User: The target is the ferric uptake regulation protein from Betaproteobacteria.

Target sequence: MSTDRIELKDIGLKVTFPRLKILDVFRNSEQRHLSAEDVYRLLMNDGVEIGLATVYRVLTQFEQVDLLKRSQLGSSKAVYELNDGERNHGHIVCTQSGDVTEFYDPQIEKRLQKICEERGFTLSEHTITVFATPKA

Starting binder: GPSFEENLEYLKSVFRDNPRILNIIRRAFEKNPERYRRLISRAIDSDDDDEIDRALDAVVKLALREQ

This is the structural model for those sequences.
């Protein structure tokens, strides 16, 4: 029994062929951040026949149950990635290429925790997206 | 059944991440509503993922063919 079947059952999702194949794309992809169009294209390249609307609906379902995280990167692009839950990380989006680089900085984390505590909150999670240009 | 406006809002929710595809489908639906209405309404009214997926994938195929 594949790990994907066990994971889908554990979060209460019915195991379906599209769900298994789309989860497989994220587990095997060299690129961590994939748009819905990227997922569709990767499936087509592997000869897997799953329709575009099905891809969109499965991605939304996986986001709703926290299997995937969705990030809005700029005005026209949303990407998805596995929600492995280890820690909050940020994204640097290259404004020229659209390439995404992950970062994690414990000093930023500590600062956010202090900001929340000073205002009577405990930090639970956060997101940071930075738009930057390559250095000359 | 679902109104024209309800069908449009549903399409916007499904295709929120791809405005280009949404616009293609929206224009096709507005130009010839009867061709798409039953498929979109079937998706809205269904609680069966396979039925929803087939109906919406048919909408996409028809709209792209009419481009």
């Amino acid at each position: 029994m594949s790990t994907d079947r066990i994971e889908l059952k554990d979060i209460g999702l019915k195991v379906t062929f599209p769900r298994l194949k789309i989860l497989d794309v994220f587990r095997n992809s060299e690129q961590r951040h994939l748009s819905a169009e990227d997922v569709y294209r990767l499936l087509m390249n592997d000869g897997v026949e799953i329709g575009l609307a099905t891809v969109y609906r499965v991605l939304t379902q996986f986001e709703q149950v926290d299997l995937l995280k969705r990030s809005q990167l700029g005005s026209s692009k949303a990407v998805y990635e596995l929600n492995d839950g280890e820690r909050n990380h940020g994204h640097i989006v290259c404004t020229q290429s659209g390439d995404v680089t992950e970062f994690y900085d414990p000093q930023i984390e500590k600062r956010l925790q202090k900001i929340c505590e000073e205002r009577g909150f405990t930090l639970s999670e956060h997101t940071i997206t930075v738009f930057a240009t390559p250095k000359a | 059944g679902p109104s024209f406006e309800e069908n449009l809002e549903y399409l916007k929710s499904v295709f929120r991440d791809n405005p280009r595809i949404l616009n293609i489908i929206r224009r096709a639906f507005e130009k010839n509503p009867e061709r798409y209405r039953r498929l979109i309404s079937r998706a809205i009214d269904s609680d069966d993922d396979d039925e929803i997926d087939r109906a919406l994938d048919a909408v996409v195929k028809l709209a792209l063919r009419e481009q």

None of these binders has been made or tested; all structures and binding effects are predictions.

What does D57F/V60E do to the binder?

Advisor: Binder Asp57 hydrogen-bonds to the target backbone at Leu52, Ala53 and Thr54, and to Thr54's side chain; binder Val60 grazes Ala53. Predicted binding is greatly reduced. Phe57 keeps only a contact with target Gly51, while Glu60 bonds to the Leu52 and Ala53 backbone, apparently a poor substitute for the aspartate's bonds.

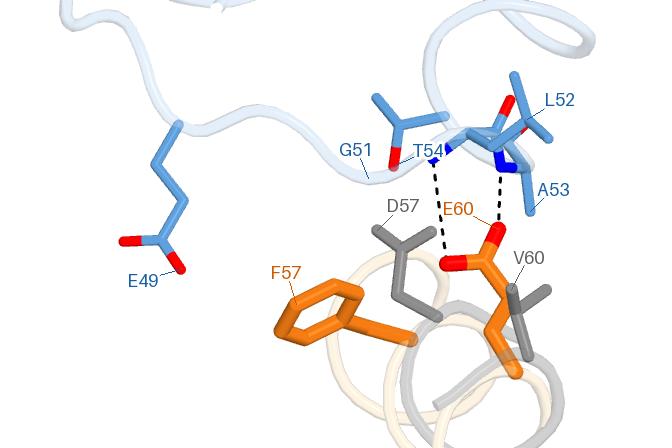
D57F/V60E, with old side chains gray, new ones orange, and target residues including Gly51 through Thr54 blue. These views use one predicted model apiece and draw its polar contacts as dashes; the text goes by what most predictions agree on, which may be fewer bonds.

User: What about R16W/D57I?

Advisor: Binder Arg16 forms a salt bridge with target Glu63 and lies against Arg70, while Asp57 holds the target backbone. The modelled interface deteriorates sharply, leaving no reliable placement. Neither replacement can reproduce those polar bonds, a likely cause.

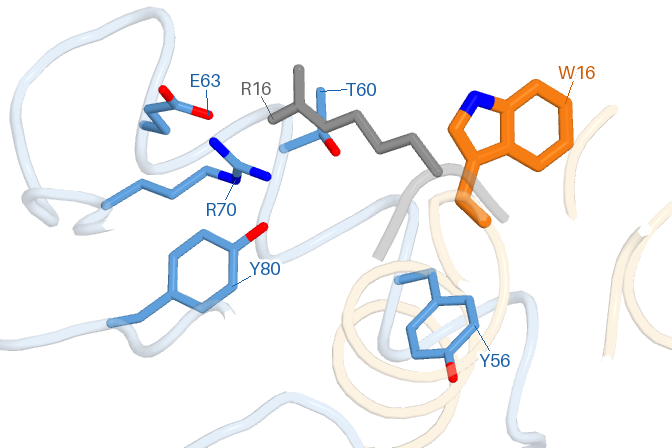
R16W overlaid on the earlier pose, near target Glu63 and Arg70.

User: And I21V/D53S/D57S?

Advisor: Besides Asp57, this changes binder Ile21, which touches target Leu52, and Asp53, which pairs with target Arg57. It is computed to be highly unfavorable, and the binding geometry is uncertain. The serines lack charge and may be too short to replace the aspartates.

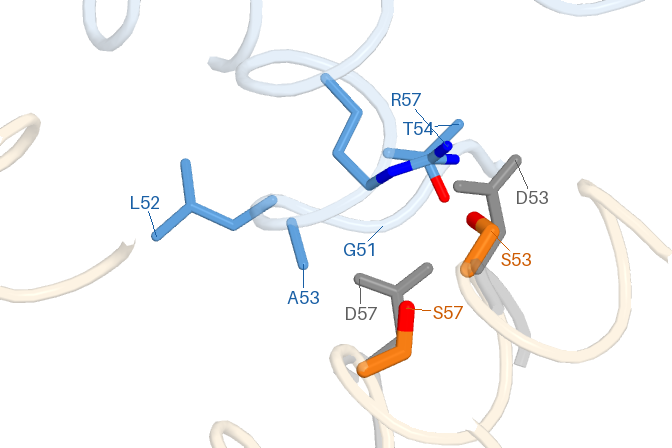
D53S/D57S overlaid on the earlier pose, near target Gly51 through Thr54 and Arg57.

User: How does D49R/D57E fare?

Advisor: Binder Asp49 forms salt bridges with target Arg19 and Arg57; Asp57 bonds around target Thr54. Predicted binding is much reduced, with no dependable pose. Arg49 probably repels the target arginines, and Glu57, though still acidic, may be too long.

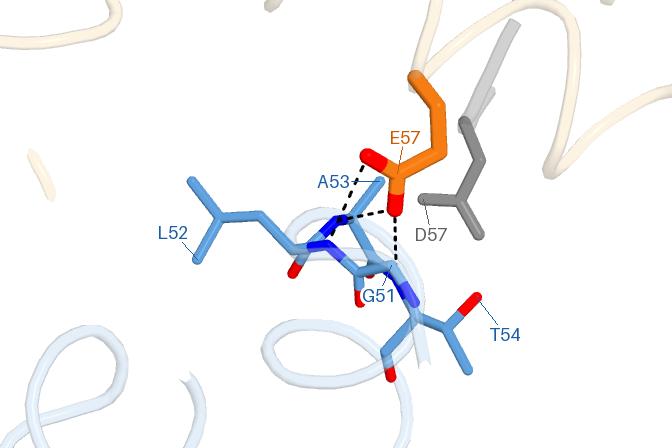
D57E beside target Gly51 through Thr54.

User: What happens with I21L/L22F?

Advisor: Binder Ile21 rests against target Leu52, while Leu22 has no lasting target contact. The modelled interface improves, making this the best design so far and the basis for further changes. Leu21 only brushes target Leu52 and Tyr56, Phe22 gains no consistent contact, and binder Asp49 loses a hydrogen bond to target Gln61. These contacts do not explain the gain.

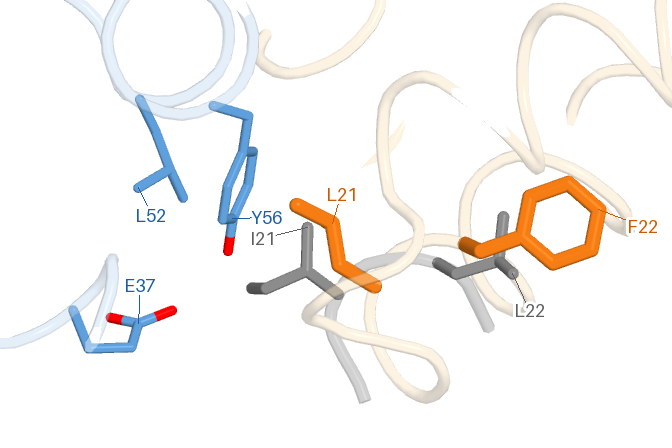
I21L/L22F near target Glu37, Leu52 and Tyr56.

User: What does adding D17A/D57M do?

Advisor: Binder Asp17 forms a salt bridge with target Arg70 and a hydrogen bond with Tyr80; Asp57 still holds the target backbone. The pair is predicted to diminish binding severely. No clear pose emerges, plausibly because polar anchors disappear from both the binder's loop and its fourth helix.

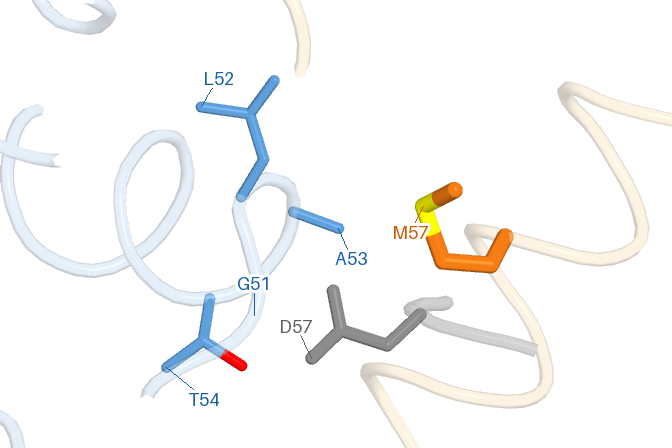
D57M beside target Gly51 through Thr54.

User: And V14M/F15Y/R16Y?

Advisor: Binder Val14 grazes target Tyr56, Phe15 sits against target Ala53 and Tyr56, and Arg16 pairs with target Glu63. The variant is computed to be strongly unfavorable. Met14 reaches target Arg57, Tyr15 retains the ring's contacts, and Tyr16 hydrogen-bonds to target Arg70. Losing the Glu63 salt bridge and binder Asp57's bond to target Leu52 may outweigh these additions.

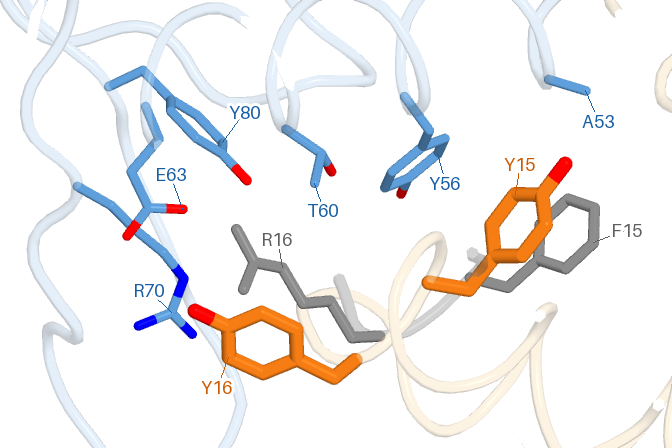
F15Y/R16Y near target Ala53, Tyr56, Glu63 and Arg70.

User: How about R16H/D53E/V60Y?

Advisor: Binder Arg16 and Asp53 pair with target Glu63 and Arg57 respectively, and Val60 skims target Ala53. Predicted binding is sharply reduced, and the new contacts cannot be trusted. Histidine, shorter and mostly neutral, probably cannot keep the Glu63 bridge, though the other changes may contribute.

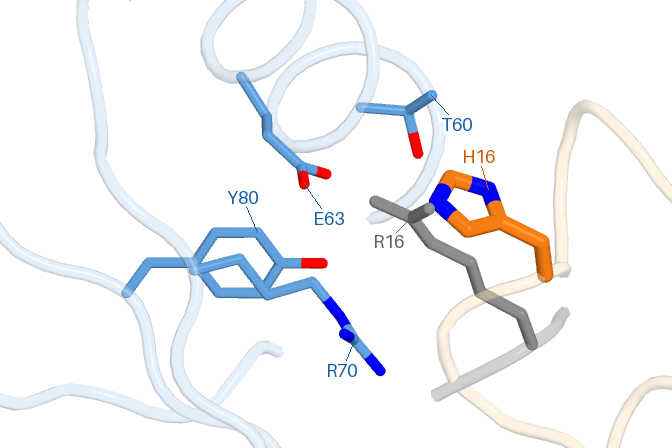
R16H near target Glu63 and Arg70.

User: What comes of D17Y/N18Y?

Advisor: Binder Asp17 bonds to target Arg70 and Tyr80, and Asn18 to target Glu37 and Tyr56. The modelled interface deteriorates greatly. Tyr17 leans on Arg70, while Tyr18 contacts target Ala36 and Tyr56 and hydrogen-bonds to Tyr80. Binder Arg16 also loses its contacts, suggesting that the bulky rings disrupt the loop's charge pairing.

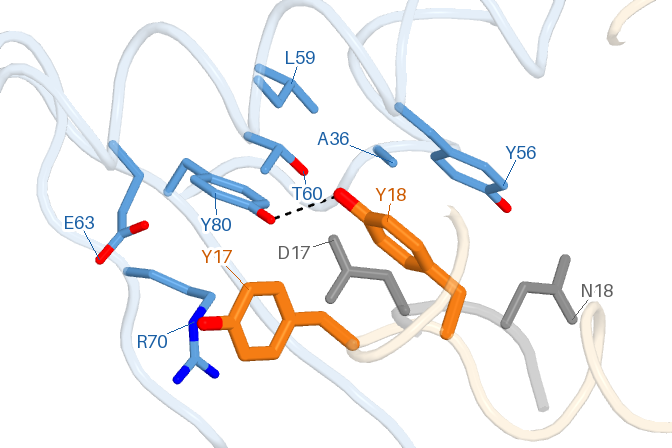
D17Y/N18Y near target Ala36, Tyr56, Arg70 and Tyr80.

User: And R16K/L21R?

Advisor: Binder Arg16 bridges to target Glu63, and Leu21 lightly touches target Leu52 and Tyr56. This is predicted to diminish binding greatly, with no settled placement. Lysine keeps the charge but perhaps not the reach, and Arg21 may put a charge in nonpolar surroundings.

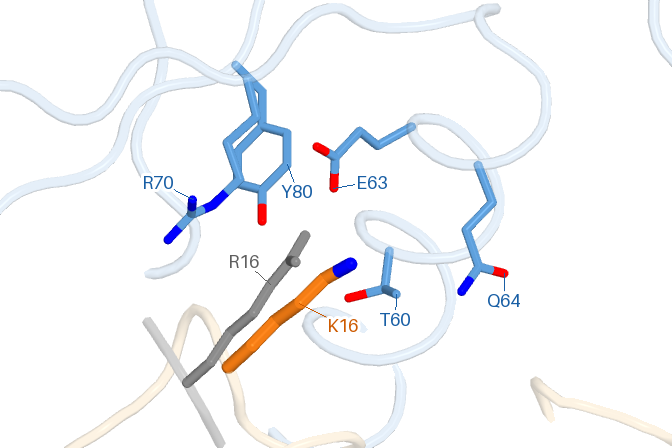
R16K overlaid on the earlier pose, near target Glu63 and Arg70.

User: What about F15Y/L21R/L56M?

Advisor: Binder Phe15 and Leu21 face the target's Leu52, Ala53 and Tyr56 patch, while binder Leu56 contacts target Arg57. The combination is computed to be very unfavorable, and its pose is unresolved. An added hydroxyl and charge may suit that nonpolar patch poorly, but no change is isolated.

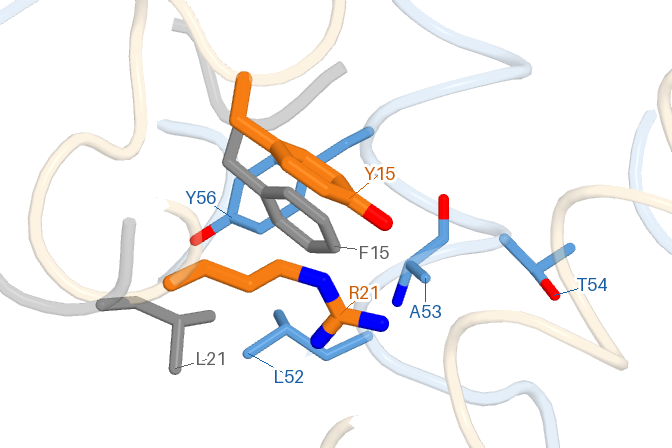
F15Y/L21R overlaid on the earlier pose, near target Leu52, Ala53 and Tyr56.

User: How does D17Y/D49L do?

Advisor: Binder Asp17 pairs with target Arg70, and Asp49 with target Arg19 and Arg57. Predicted binding is heavily reduced, without a reliable arrangement. Removing the acidic partners of these arginines is the likely reason.

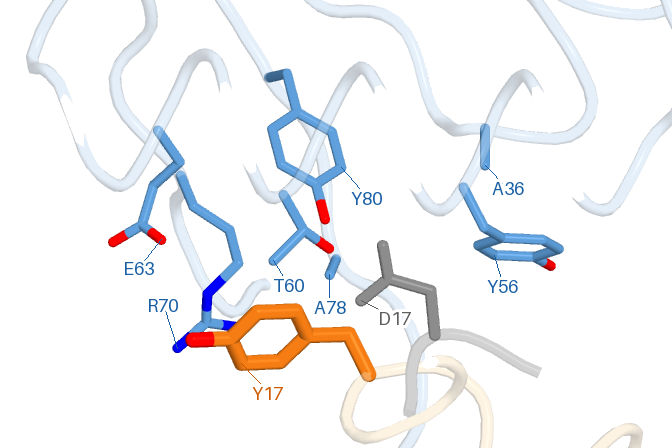
D17Y near target Tyr56, Arg70 and Tyr80.

User: And D49P/I52L?

Advisor: Binder Asp49 bridges target Arg19 and Arg57, and Ile52 lies against the latter. The modelled interface deteriorates severely. Pro49 touches target Lys14 and Thr16, and its backbone hydrogen-bonds to Arg57, which binder Leu52 still contacts. These interactions seem unable to replace the salt bridges.

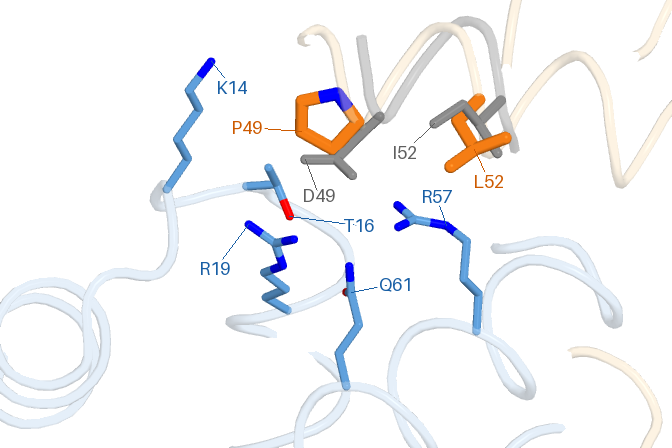
D49P/I52L near target Lys14, Thr16, Arg19 and Arg57.

User: What does F15D/L21I/V60Y do?

Advisor: Binder Phe15 covers target Ala53 and Tyr56, with binder Leu21 and Val60 making glancing contacts nearby. The variant is predicted to diminish binding drastically, and no trustworthy pose results. Since the starting design accommodates Ile21, losing the Phe15 ring or adding bulk at 60 is more suspect.

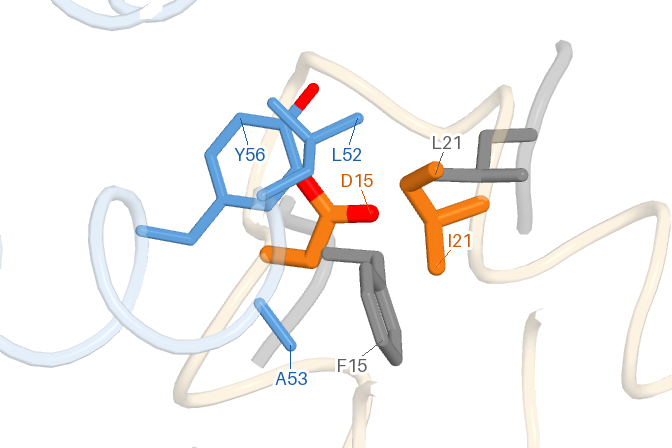
F15D/L21I overlaid on the earlier pose, near target Leu52, Ala53 and Tyr56.

User: How about R16K/D17Q/L21V?

Advisor: Binder Arg16 and Asp17 pair with target Glu63 and Arg70, while Leu21 brushes target Leu52 and Tyr56. Predicted binding is greatly reduced. Lys16 has no stable contact, Gln17 bonds to target Thr60 instead, and Val21 keeps the light touches. Even these conservative changes lose the loop's salt bridges, probably explaining the decline.

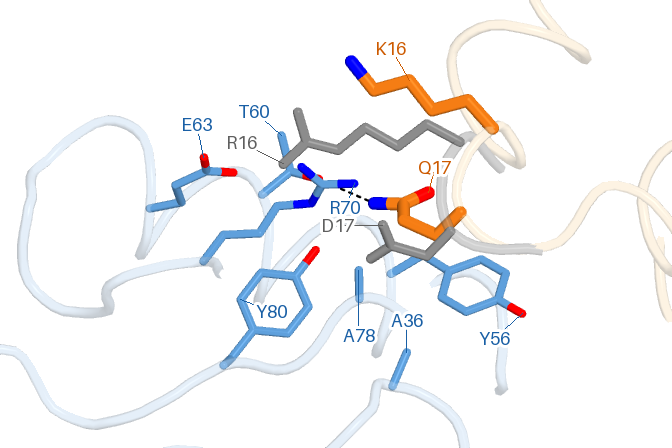
R16K/D17Q near target Thr60, Glu63, Arg70 and Tyr80.

User: And L39I/S41N/D57N?

Advisor: Binder Leu39 and Ser41 make no persistent target contact, while Asp57 bonds to target Leu52 through Thr54. Predicted binding is improved, so this becomes the best design so far. Ile39 and Asn41 remain off the interface. Asn57 keeps the bonds to the Leu52 and Ala53 backbone and the Thr54 side chain, losing that to Thr54's backbone. Asparagine matches aspartate's length and also accepts hydrogen bonds, suggesting that geometry matters more than charge here. That would explain tolerance, but the contacts do not explain the gain, and no single change can be credited.

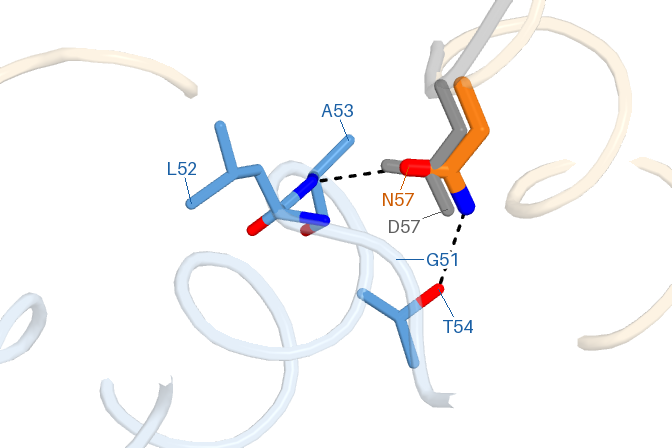
D57N beside target Gly51 through Thr54.

User: Which design is best overall, and what does this target want?

Advisor: The best carries I21L/L22F/L39I/S41N/D57N: GPSFEENLEYLKSVFRDNPRLFNIIRRAFEKNPERYRRIINRAIDSDDDDEIDRALNAVVKLALREQ

Its interface is modelled with confidence, and predicted binding is greatly improved over the start.

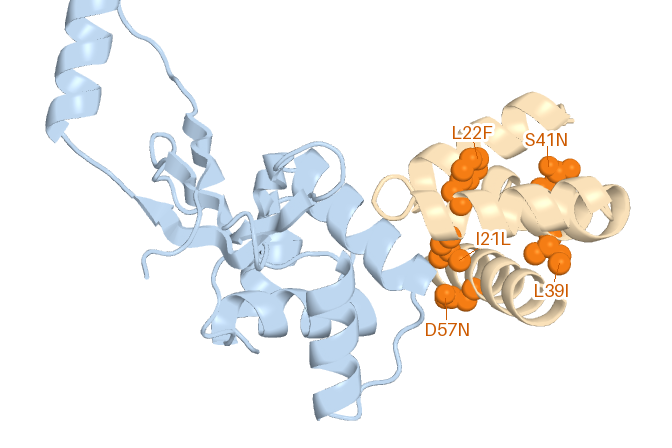
The final complex, with the target pale blue, the binder pale orange and side chains differing from the start as orange spheres.

The predictions favor two cooperating binder regions. In the first helix and following loop, Phe15 supplies a nonpolar ring for target Ala53 and Tyr56, Arg16 a long positive side chain for target Glu63, Asp17 a short acid for target Arg70 and Tyr80, and Asn18 a small amide for target Tyr56.

On the fourth helix, they favor acidic Asp49 and Asp53 and hydrophobic Ile52 and Leu56 around target Arg57, with Asp49 also reaching target Arg19. Binder position 57 suits asparagine or aspartate, compact hydrogen-bond acceptors for the target backbone at Leu52 and Ala53.

They disfavor removing the salt bridges, crowding the loop with aromatic rings, putting charge at binder positions 15 or 21, enlarging Val60, or making position 57 nonpolar, longer or shorter. Every variant combines changes, so these preferences for individual positions remain inferences.